# Varying a minibinder against a MarR family regulator

The binder covered a surface of helix, strand and loop on a MarR family helix-turn-helix transcriptional regulator from Bacillota. There, hydrophobic side chains lay among histidines, a glutamine and several charged residues.

Target sequence: MNKEKEQQLNEALVLFSFAYKTFTEEPDLIIKKYGIQRIHHRILFFVARFPGLSVNELLKLLEISKQALHKPMHILINKGLIFSKESDYDRRIKEIFLTNEGERLEKEISNIQREHLLSIFSQFHNGDEKSWLEIMRQLSLKRLGYAAWNKKK

Starting 72-residue minibinder: PSAAERERAKQQFEFMLQIMFEGLAELKDKIEKLDKKGIGNMTIAEKAEYIQALENYVELGEYLVKFIKDNQ

Folding the sequences together gives this model.
């Protein structure tokens, strides 16, 4: 690996950090205004995509421990953003849903992120977006959460 | 409150209890597995994990007690 290539790869490594900060900056303002954190938005996002998720399925998507779930779930319930009900097939399994307010909040936050990506992608050729997505998929392949996402989609 | 409202509130309370008890069970299993090694046989990383699991167990236990008291 020559010095020019190494410098290019070092820039690629740091771009993950800067791009993440840009991507989360405006959503974080909305999240703070509603008295929640990024973990709550992630829960709302996954439940919006997969209404009726079980707790175990949600934990796989989030890649967190069972013990880490109680605080964010308690906050979301208390704020009237999610609710649960028993599975028709197994009463020990709870299915998780967004309330109407939870749907509105999830859309508000995630629409900002989708519109931001669309704006950036519009500055490039269609092949560039496709290549970027494929690279991101390769980087994500070994994640348990991505495997769970692919199984549910 | 209506019967339907009482049933929904009961379901939400039971849901949160289930999450908290499953979290405690997970922490208990982790603590027990490490405890079987004996603290003198743990690596530095295992000792840190053990202490963190104990701290999380106390915190979740306190959270659970408060949750039950708040819903009396």
């Amino acid at each position: 690996m020559n010095k020019e290539k190494e410098q290019q790869l070092n820039e690629a490594l740091v771009l993950f950090s800067f791009a993440y900060k840009t991507f989360t900056e405006e959503p974080d303002l909305i999240i703070k205004k509603y008295g929640i954190q990024r973990i709550h938005h992630r829960i709302l996002f996954f439940v919006a995509r997969f209404p009726g998720l079980s707790v175990n399925e949600l934990l796989k998507l989030l890649e967190i421990s069972k013990q880490a779930l109680h605080k964010p779930m308690h906050i979301l319930i208390n704020k009237g953003l999610i609710f649960s009900k028993e599975s028709d097939y197994d009463r020990r399994i709870k299915e998780i849903f967004l309330t109407n307010e939870g749907e509105r909040l999830e859309k508000e936050i995630s629409n900002i992120q989708r519109e931001h990506l669309l704006s950036i992608f519009s500055q490039f050729h269609n092949g560039d977006e496709k290549s970027w997505l494929e690279i991101m998929r390769q980087l994500s392949l070994k994640r348990l959460g991505y495997a769970a996402w692919n199984k549910k989609k | 409150p209506s019967a339907a409202e009482r049933e929904r509130a009961k379901q939400q309370f039971e849901f949160m209890l289930q999450i908290m008890f499953e979290g405690l069970a997970e922490l208990k299993d982790k603590i027990e597995k490490l405890d079987k090694k004996g603290i003198g046989n743990m690596t530095i990383a295992e000792k840190a994990e053990y202490i963190q699991a104990l701290e999380n167990y106390v915190e979740l236990g306190e959270y659970l007690v408060k949750f039950i008291k708040d819903n009396q």

All structures were computed rather than measured, so every effect on binding should be read as a prediction. Each variant was built from and compared with the template, meaning the best design so far.

## E26Q and L60T

In the binder's first helix, E26 hydrogen-bonded to the backbone of target K66 and Q67. In its second, L60 rested against target H70. The variant was predicted to bind far less strongly than the template, and no reliable complex emerged. Losing a negative charge or shortening a hydrophobic side chain could have been responsible.

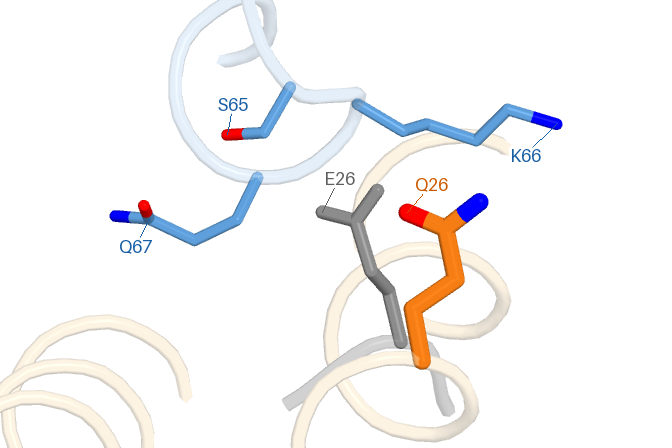
E26Q beside target S65, K66 and Q67, with the old side chain gray, the new one orange and target residues blue. In every panel, a dashed line is a polar contact in that particular model; some don't hold up in repeat predictions, and the text doesn't count them.

## Q18H and L60R

First-helix Q18 touched target K94 and hydrogen-bonded to the backbone of target R92, while L60 met target H70. Estimated affinity was far below the template's. The binder's placement was uncertain, but histidine may have missed the backbone bond, or arginine may have repelled nearby target lysines.

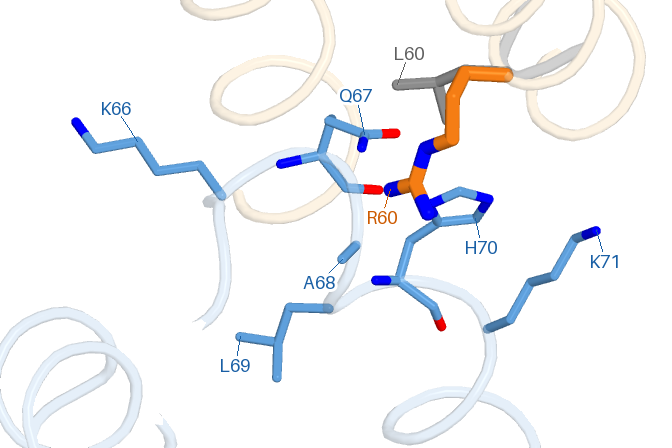
L60R overlaid on the template's pose near target K66, Q67, H70 and K71.

## E59Y and Y63L

On the second helix, E59 formed a salt bridge with target K71, and Y63 contacted target H70, K71 and H74. The pair appeared highly detrimental to predicted binding. No dependable pose resulted, perhaps because neither position now offered target K71 an acidic partner.

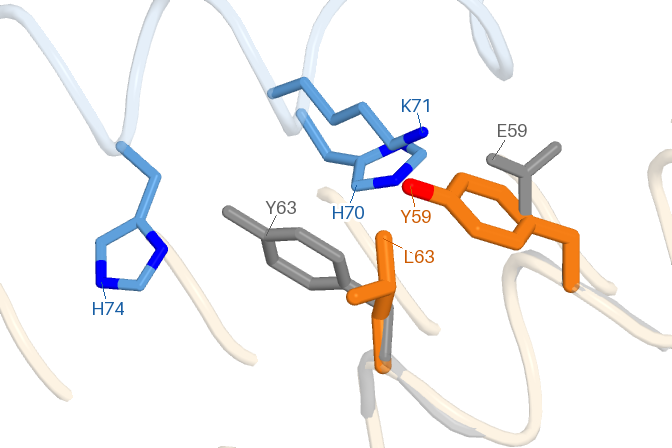
Y63L and E59Y overlaid on the template's pose near target H70, K71 and H74.

## K10R and L54K

Neither K10 in the first helix nor L54 in the second made steady contact with the target. This variant was predicted to bind more strongly and became the template.

R10 formed a salt bridge with target E86, despite lying near the positive target R91, and L60 gained contact with target Q67. K54 had no steady partner. Arginine's broad charged group pairs well with carboxylates, making the bridge a plausible explanation, although neither substitution was tested alone.

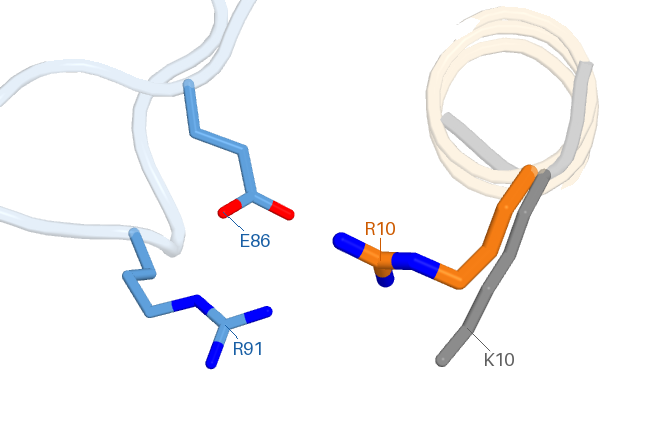
K10R beside target E86 and R91.

## M20L, G23M and Y63D

First-helix M20 leaned on target H70, and G23 grazed target K66 and Q67. Y63 lay against target H70, K71 and H74. Estimated affinity fell far below the template's, with no convincing pose. Methionine may have needed room that glycine had left free, but the three effects could not be separated.

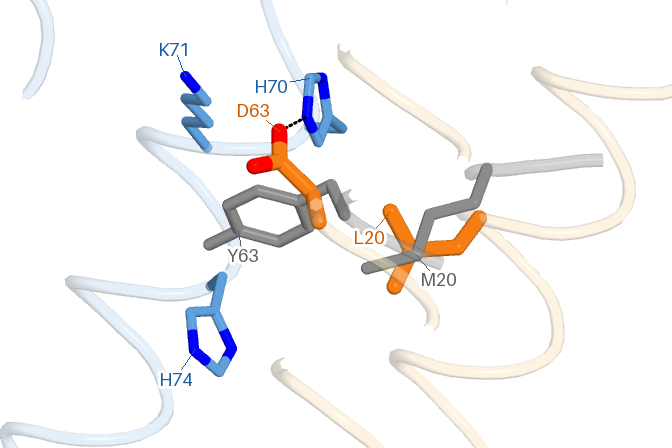
Y63D and M20L beside target H70, K71 and H74.

## E14W, M16Y and N56T

On the first helix, E14 sat near the like-charged target E86, and M16 nestled among target H70, M73, H74 and I77. Second-helix N56 brushed target Q67. The set appeared very damaging to modeled binding and left the pose unresolved. A rigid ring may have fitted poorly where flexible methionine had lain.

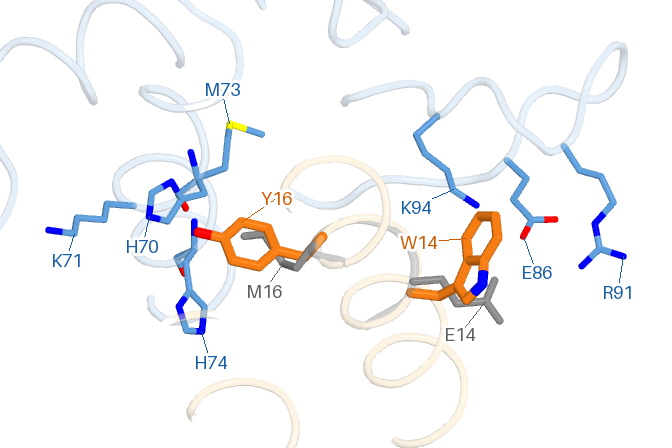
M16Y and E14W overlaid on the template's pose near target H70, M73, H74 and E86.

## Q11F, L27Y and N56E

First-helix Q11 skimmed target S84 and K85, while L27 and, more lightly, N56 touched target Q67. Predicted binding was much weaker than the template's. The binder could not be placed reliably, possibly because the larger side chains crowded these polar residues.

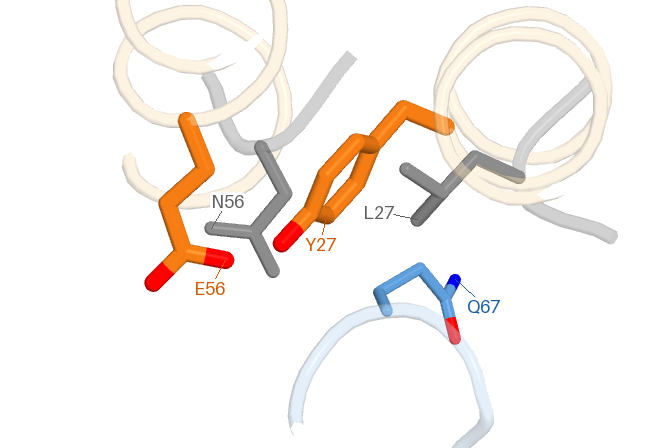
L27Y and N56E beside target Q67.

## E26Q, E59A and F67V

E26 bonded to the target backbone at K66 and Q67, E59 paired with target K71, and second-helix F67 covered target H74. Affinity was estimated to be far lower than the template's, and no clear pose emerged. Removing two acids near target lysines, along with some packing surface, offered a likely explanation.

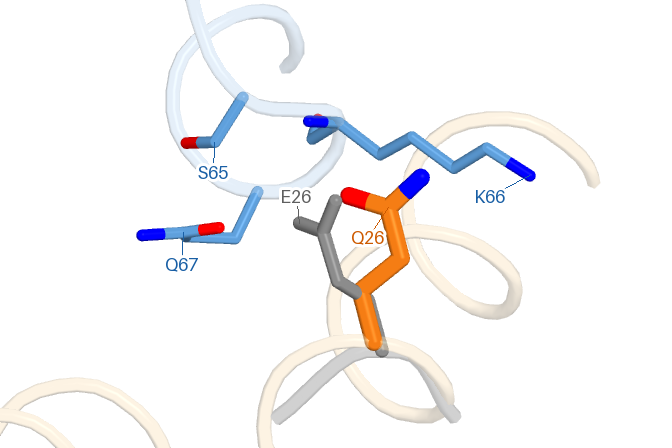
E26Q overlaid on the template's pose near target S65, K66 and Q67.

## E14F and M16F

E14 lay close to target E86, and M16 contacted target H70, M73, H74 and I77. The substitutions appeared strongly detrimental to predicted binding, leaving no trustworthy complex. Any relief of charge repulsion was apparently outweighed, perhaps by aromatic bulk at one or both positions.

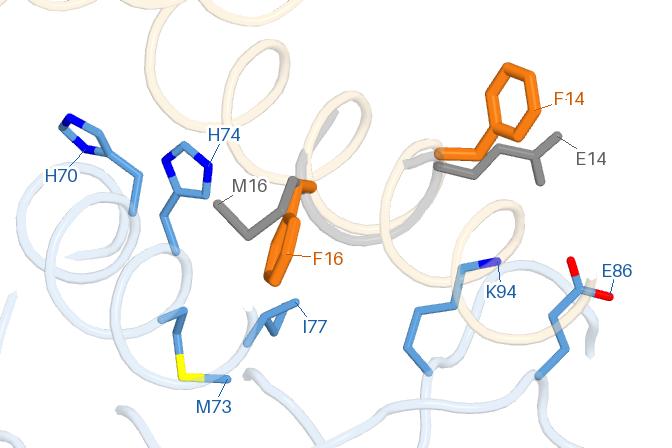
M16F and E14F overlaid on the template's pose near target H70, M73, H74, I77 and E86.

## F15H and L60T

First-helix F15 occupied a largely hydrophobic patch formed by target V55, M73, I77, S84, K94 and I96. L60 touched target Q67 and H70. The variant was expected to bind far more weakly than the template. Its pose was uncertain, but both substitutions added polarity where nonpolar packing may have mattered.

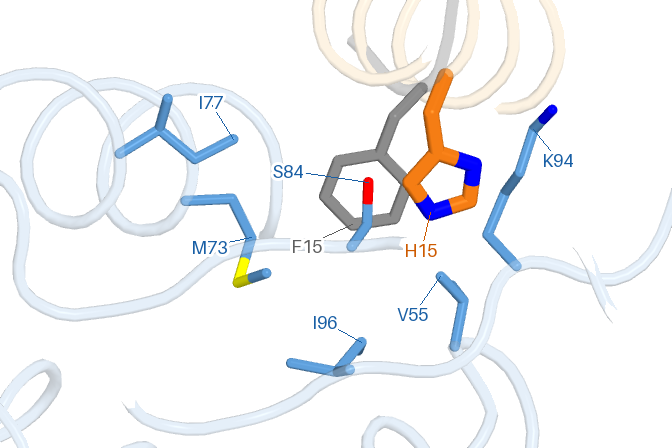
F15H overlaid on the template's pose near target V55, M73, I77 and I96.

## F15Y and L27F

F15 sat in that same patch, and L27 met target Q67. Computed affinity was much lower than the template's, without a settled pose. Burying tyrosine's hydroxyl may have been costly, or phenylalanine may have been too bulky at position 27.

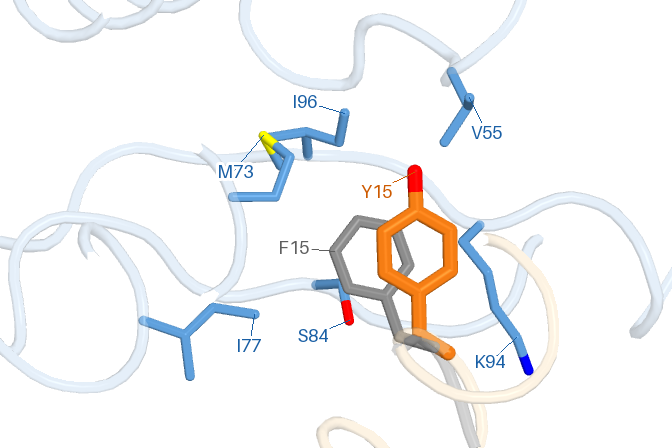
F15Y overlaid on the template's pose near target V55, M73, I77 and I96.

## Q12Y and I19Y

In the first helix, Q12 touched target I77 and hydrogen-bonded to target S84, while I19 pressed against target L69, H70 and M73. The pair appeared very harmful to predicted binding. No reliable arrangement was found, and the tyrosines may have broken those bonds or overfilled the interface.

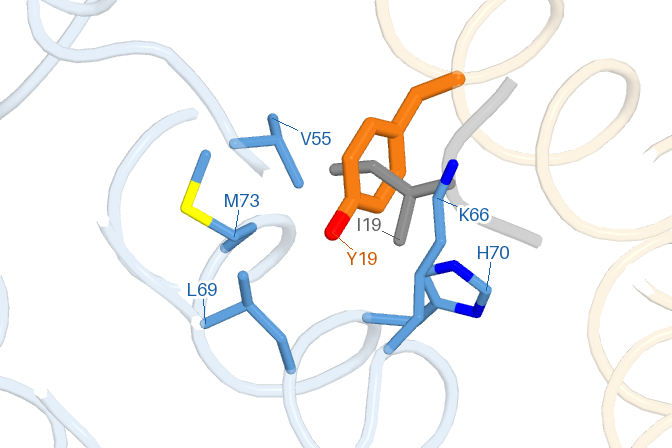
I19Y beside target V55, K66, L69, H70 and M73.

## R10E, L27V and N56F

R10 bridged to target E86, L27 rested on target Q67, and N56 just reached that glutamine. The variant was modeled as binding far less strongly than the template and had no dependable pose. Charge reversal probably turned attraction to target E86 into repulsion, though the other substitutions may have contributed.

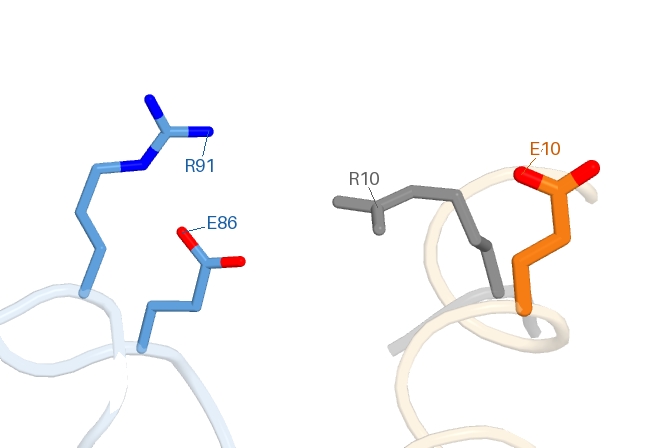
R10E beside target E86 and R91.

## F15D and E22I

F15 filled the hydrophobic patch, whereas first-helix E22 made only glancing contact with target K66. Estimated affinity dropped far below the template's. The complex was unresolved, but stripping water from a charged aspartate to bury it would likely have been expensive.

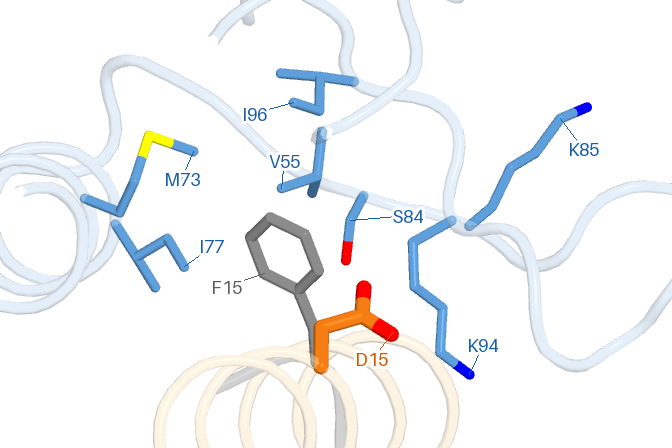
F15D overlaid on the template's pose near target V55, M73, I77 and I96.

## R10Y, E22Q and L60N

R10 paired with target E86, E22 grazed target K66, and L60 lay against target Q67 and H70. Together the substitutions appeared highly detrimental to predicted binding.

Q22 hydrogen-bonded to target K66, and N60 to target Q67 and H70. However, Y10 had no steady partner, Q18 lost target R92 and K94, and I19 exchanged target L69 for V55. The added hydrogen bonds apparently could not repay the lost salt bridge and packing.

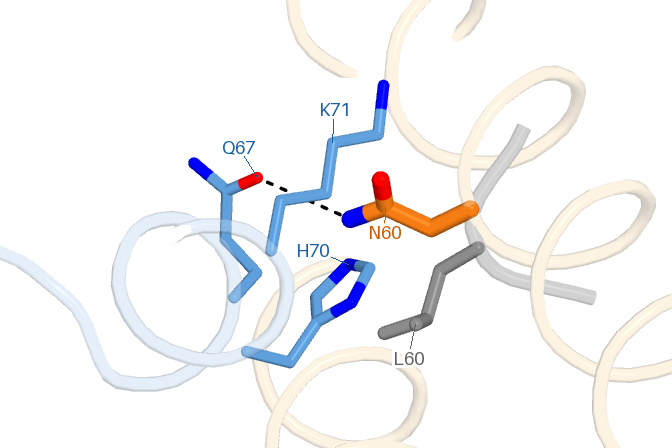
L60N beside target Q67, H70 and K71.

## R10E, Q12R and E26Q

R10 engaged target E86, Q12 bonded to target S84, and E26 bonded to the backbone of target K66 and Q67. Binding was predicted to be far weaker than the template's, with no credible pose. Disturbing three polar attachments along one helix may have loosened it.

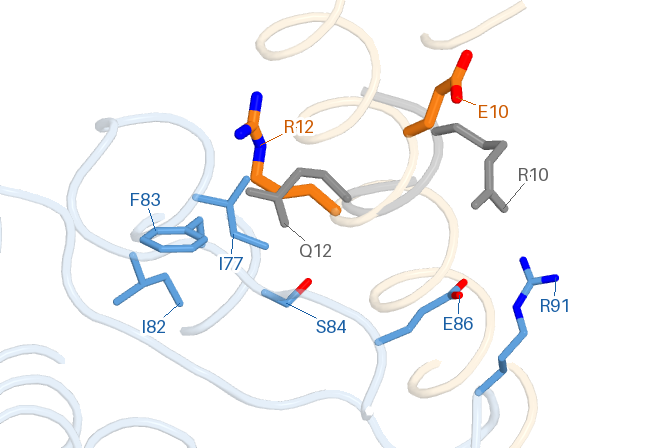
Q12R and R10E overlaid on the template's pose near target I77, S84, E86 and R91.

## A3E, F15L and Y63D

A3, early in the first helix, had no steady target contact. F15 occupied the hydrophobic patch, and Y63 touched target H70, K71 and H74, hydrogen-bonding to the last. Estimated affinity was higher than the template's, and all three substitutions were carried forward.

D63 formed a salt bridge with target K71 and a hydrogen bond with target H70. L15 touched only target K94, and E3 had no steady partner. Elsewhere, R8 met target F83, and Q11 bonded to target K94 and the backbone of target E86, while Q18 and I19 each lost some packing.

The new polar contacts may have compensated for a smaller, still hydrophobic residue at position 15. Y63D had also appeared in a much poorer variant, a reminder that a combined result cannot judge a single substitution.

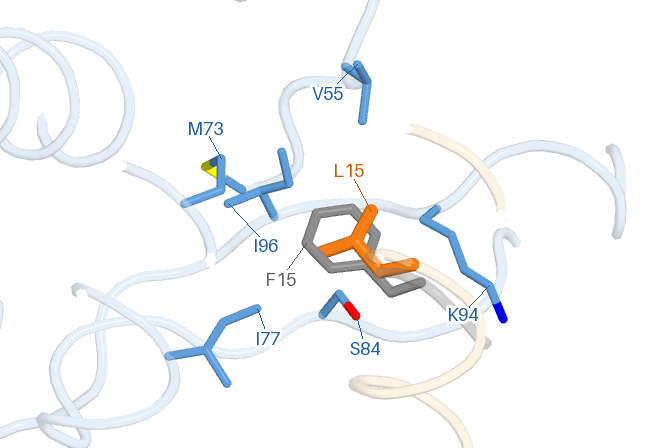
F15L beside target V55, M73, I77, S84, K94 and I96.

## Q11M, Q12V and L60Q

Q11 now hydrogen-bonded to target E86 and K94, Q12 touched target I77, and L60 met target Q67 and H70. The set appeared severely detrimental to modeled binding and gave no reliable pose. The loss of hydrogen-bonding side chains, or of leucine's nonpolar surface, could have explained this.

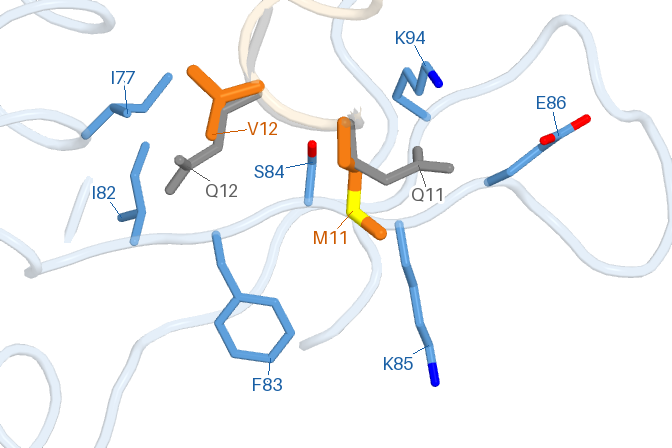
Q11M and Q12V overlaid on the template's pose near target I77, S84, E86 and K94.

## E3A and R8F

E3 lacked steady target contact, and first-helix R8 rested on target F83. The variant was predicted to bind more strongly and became the template.

F8 kept the contact with target F83, and the restored A3 had no steady partner. Q12 regained its hydrogen bonds to target S84, although Q11 and E14 lost their links to target K94. An aromatic neighbor plausibly suited target F83 better than arginine had, but R8F was not tested alone.

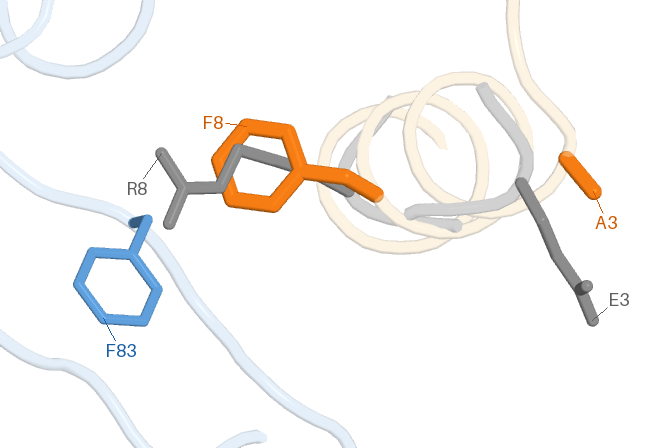
R8F and E3A, shown with target F83.

## What this target wants from a binder

The best design carried R8F, K10R, F15L, L54K and Y63D. It was predicted to bind far better than the starting design, and its interface was modeled with confidence.

Final sequence: PSAAEREFARQQFELMLQIMFEGLAELKDKIEKLDKKGIGNMTIAEKAEYIQAKENYVELGEDLVKFIKDNQ

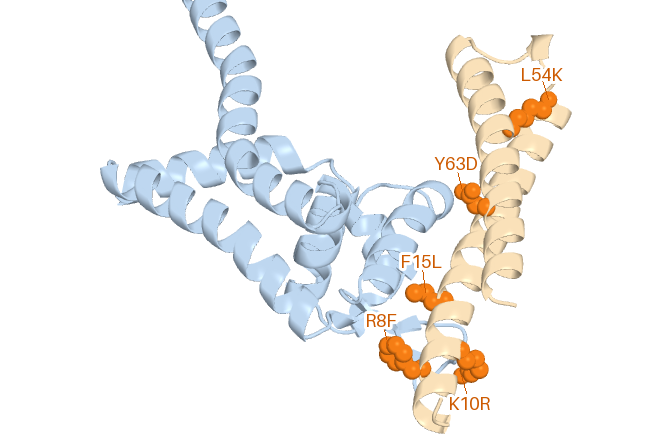
The final complex, with the target pale blue, the binder pale orange and side chains that differ from the start as orange spheres.

The predictions favored a hydrophobic center on the binder's first helix. M16, I19 and M20 gathered around target H70 and its neighbors, L15 lay against target S84 and K94, and F8 met target F83. Polar residues lined the target's strands and loop: Q11, Q12 and Q18 bonded to its backbone, and R10 paired with target E86.

Along the target's helix, the models favored acids, with binder E22 and E26 facing target K66, and binder E59 and D63 facing target K71. Binder L27, L60 and F67 added nonpolar packing across target Q67, H70 and H74.

The predictions disfavored variants with aromatic rings at binder positions 16, 19 or 27, polar groups at 15 or 60, or loss of the charges at 10, 26 or 59. Because substitutions always came in groups, each of these preferences remained an inference.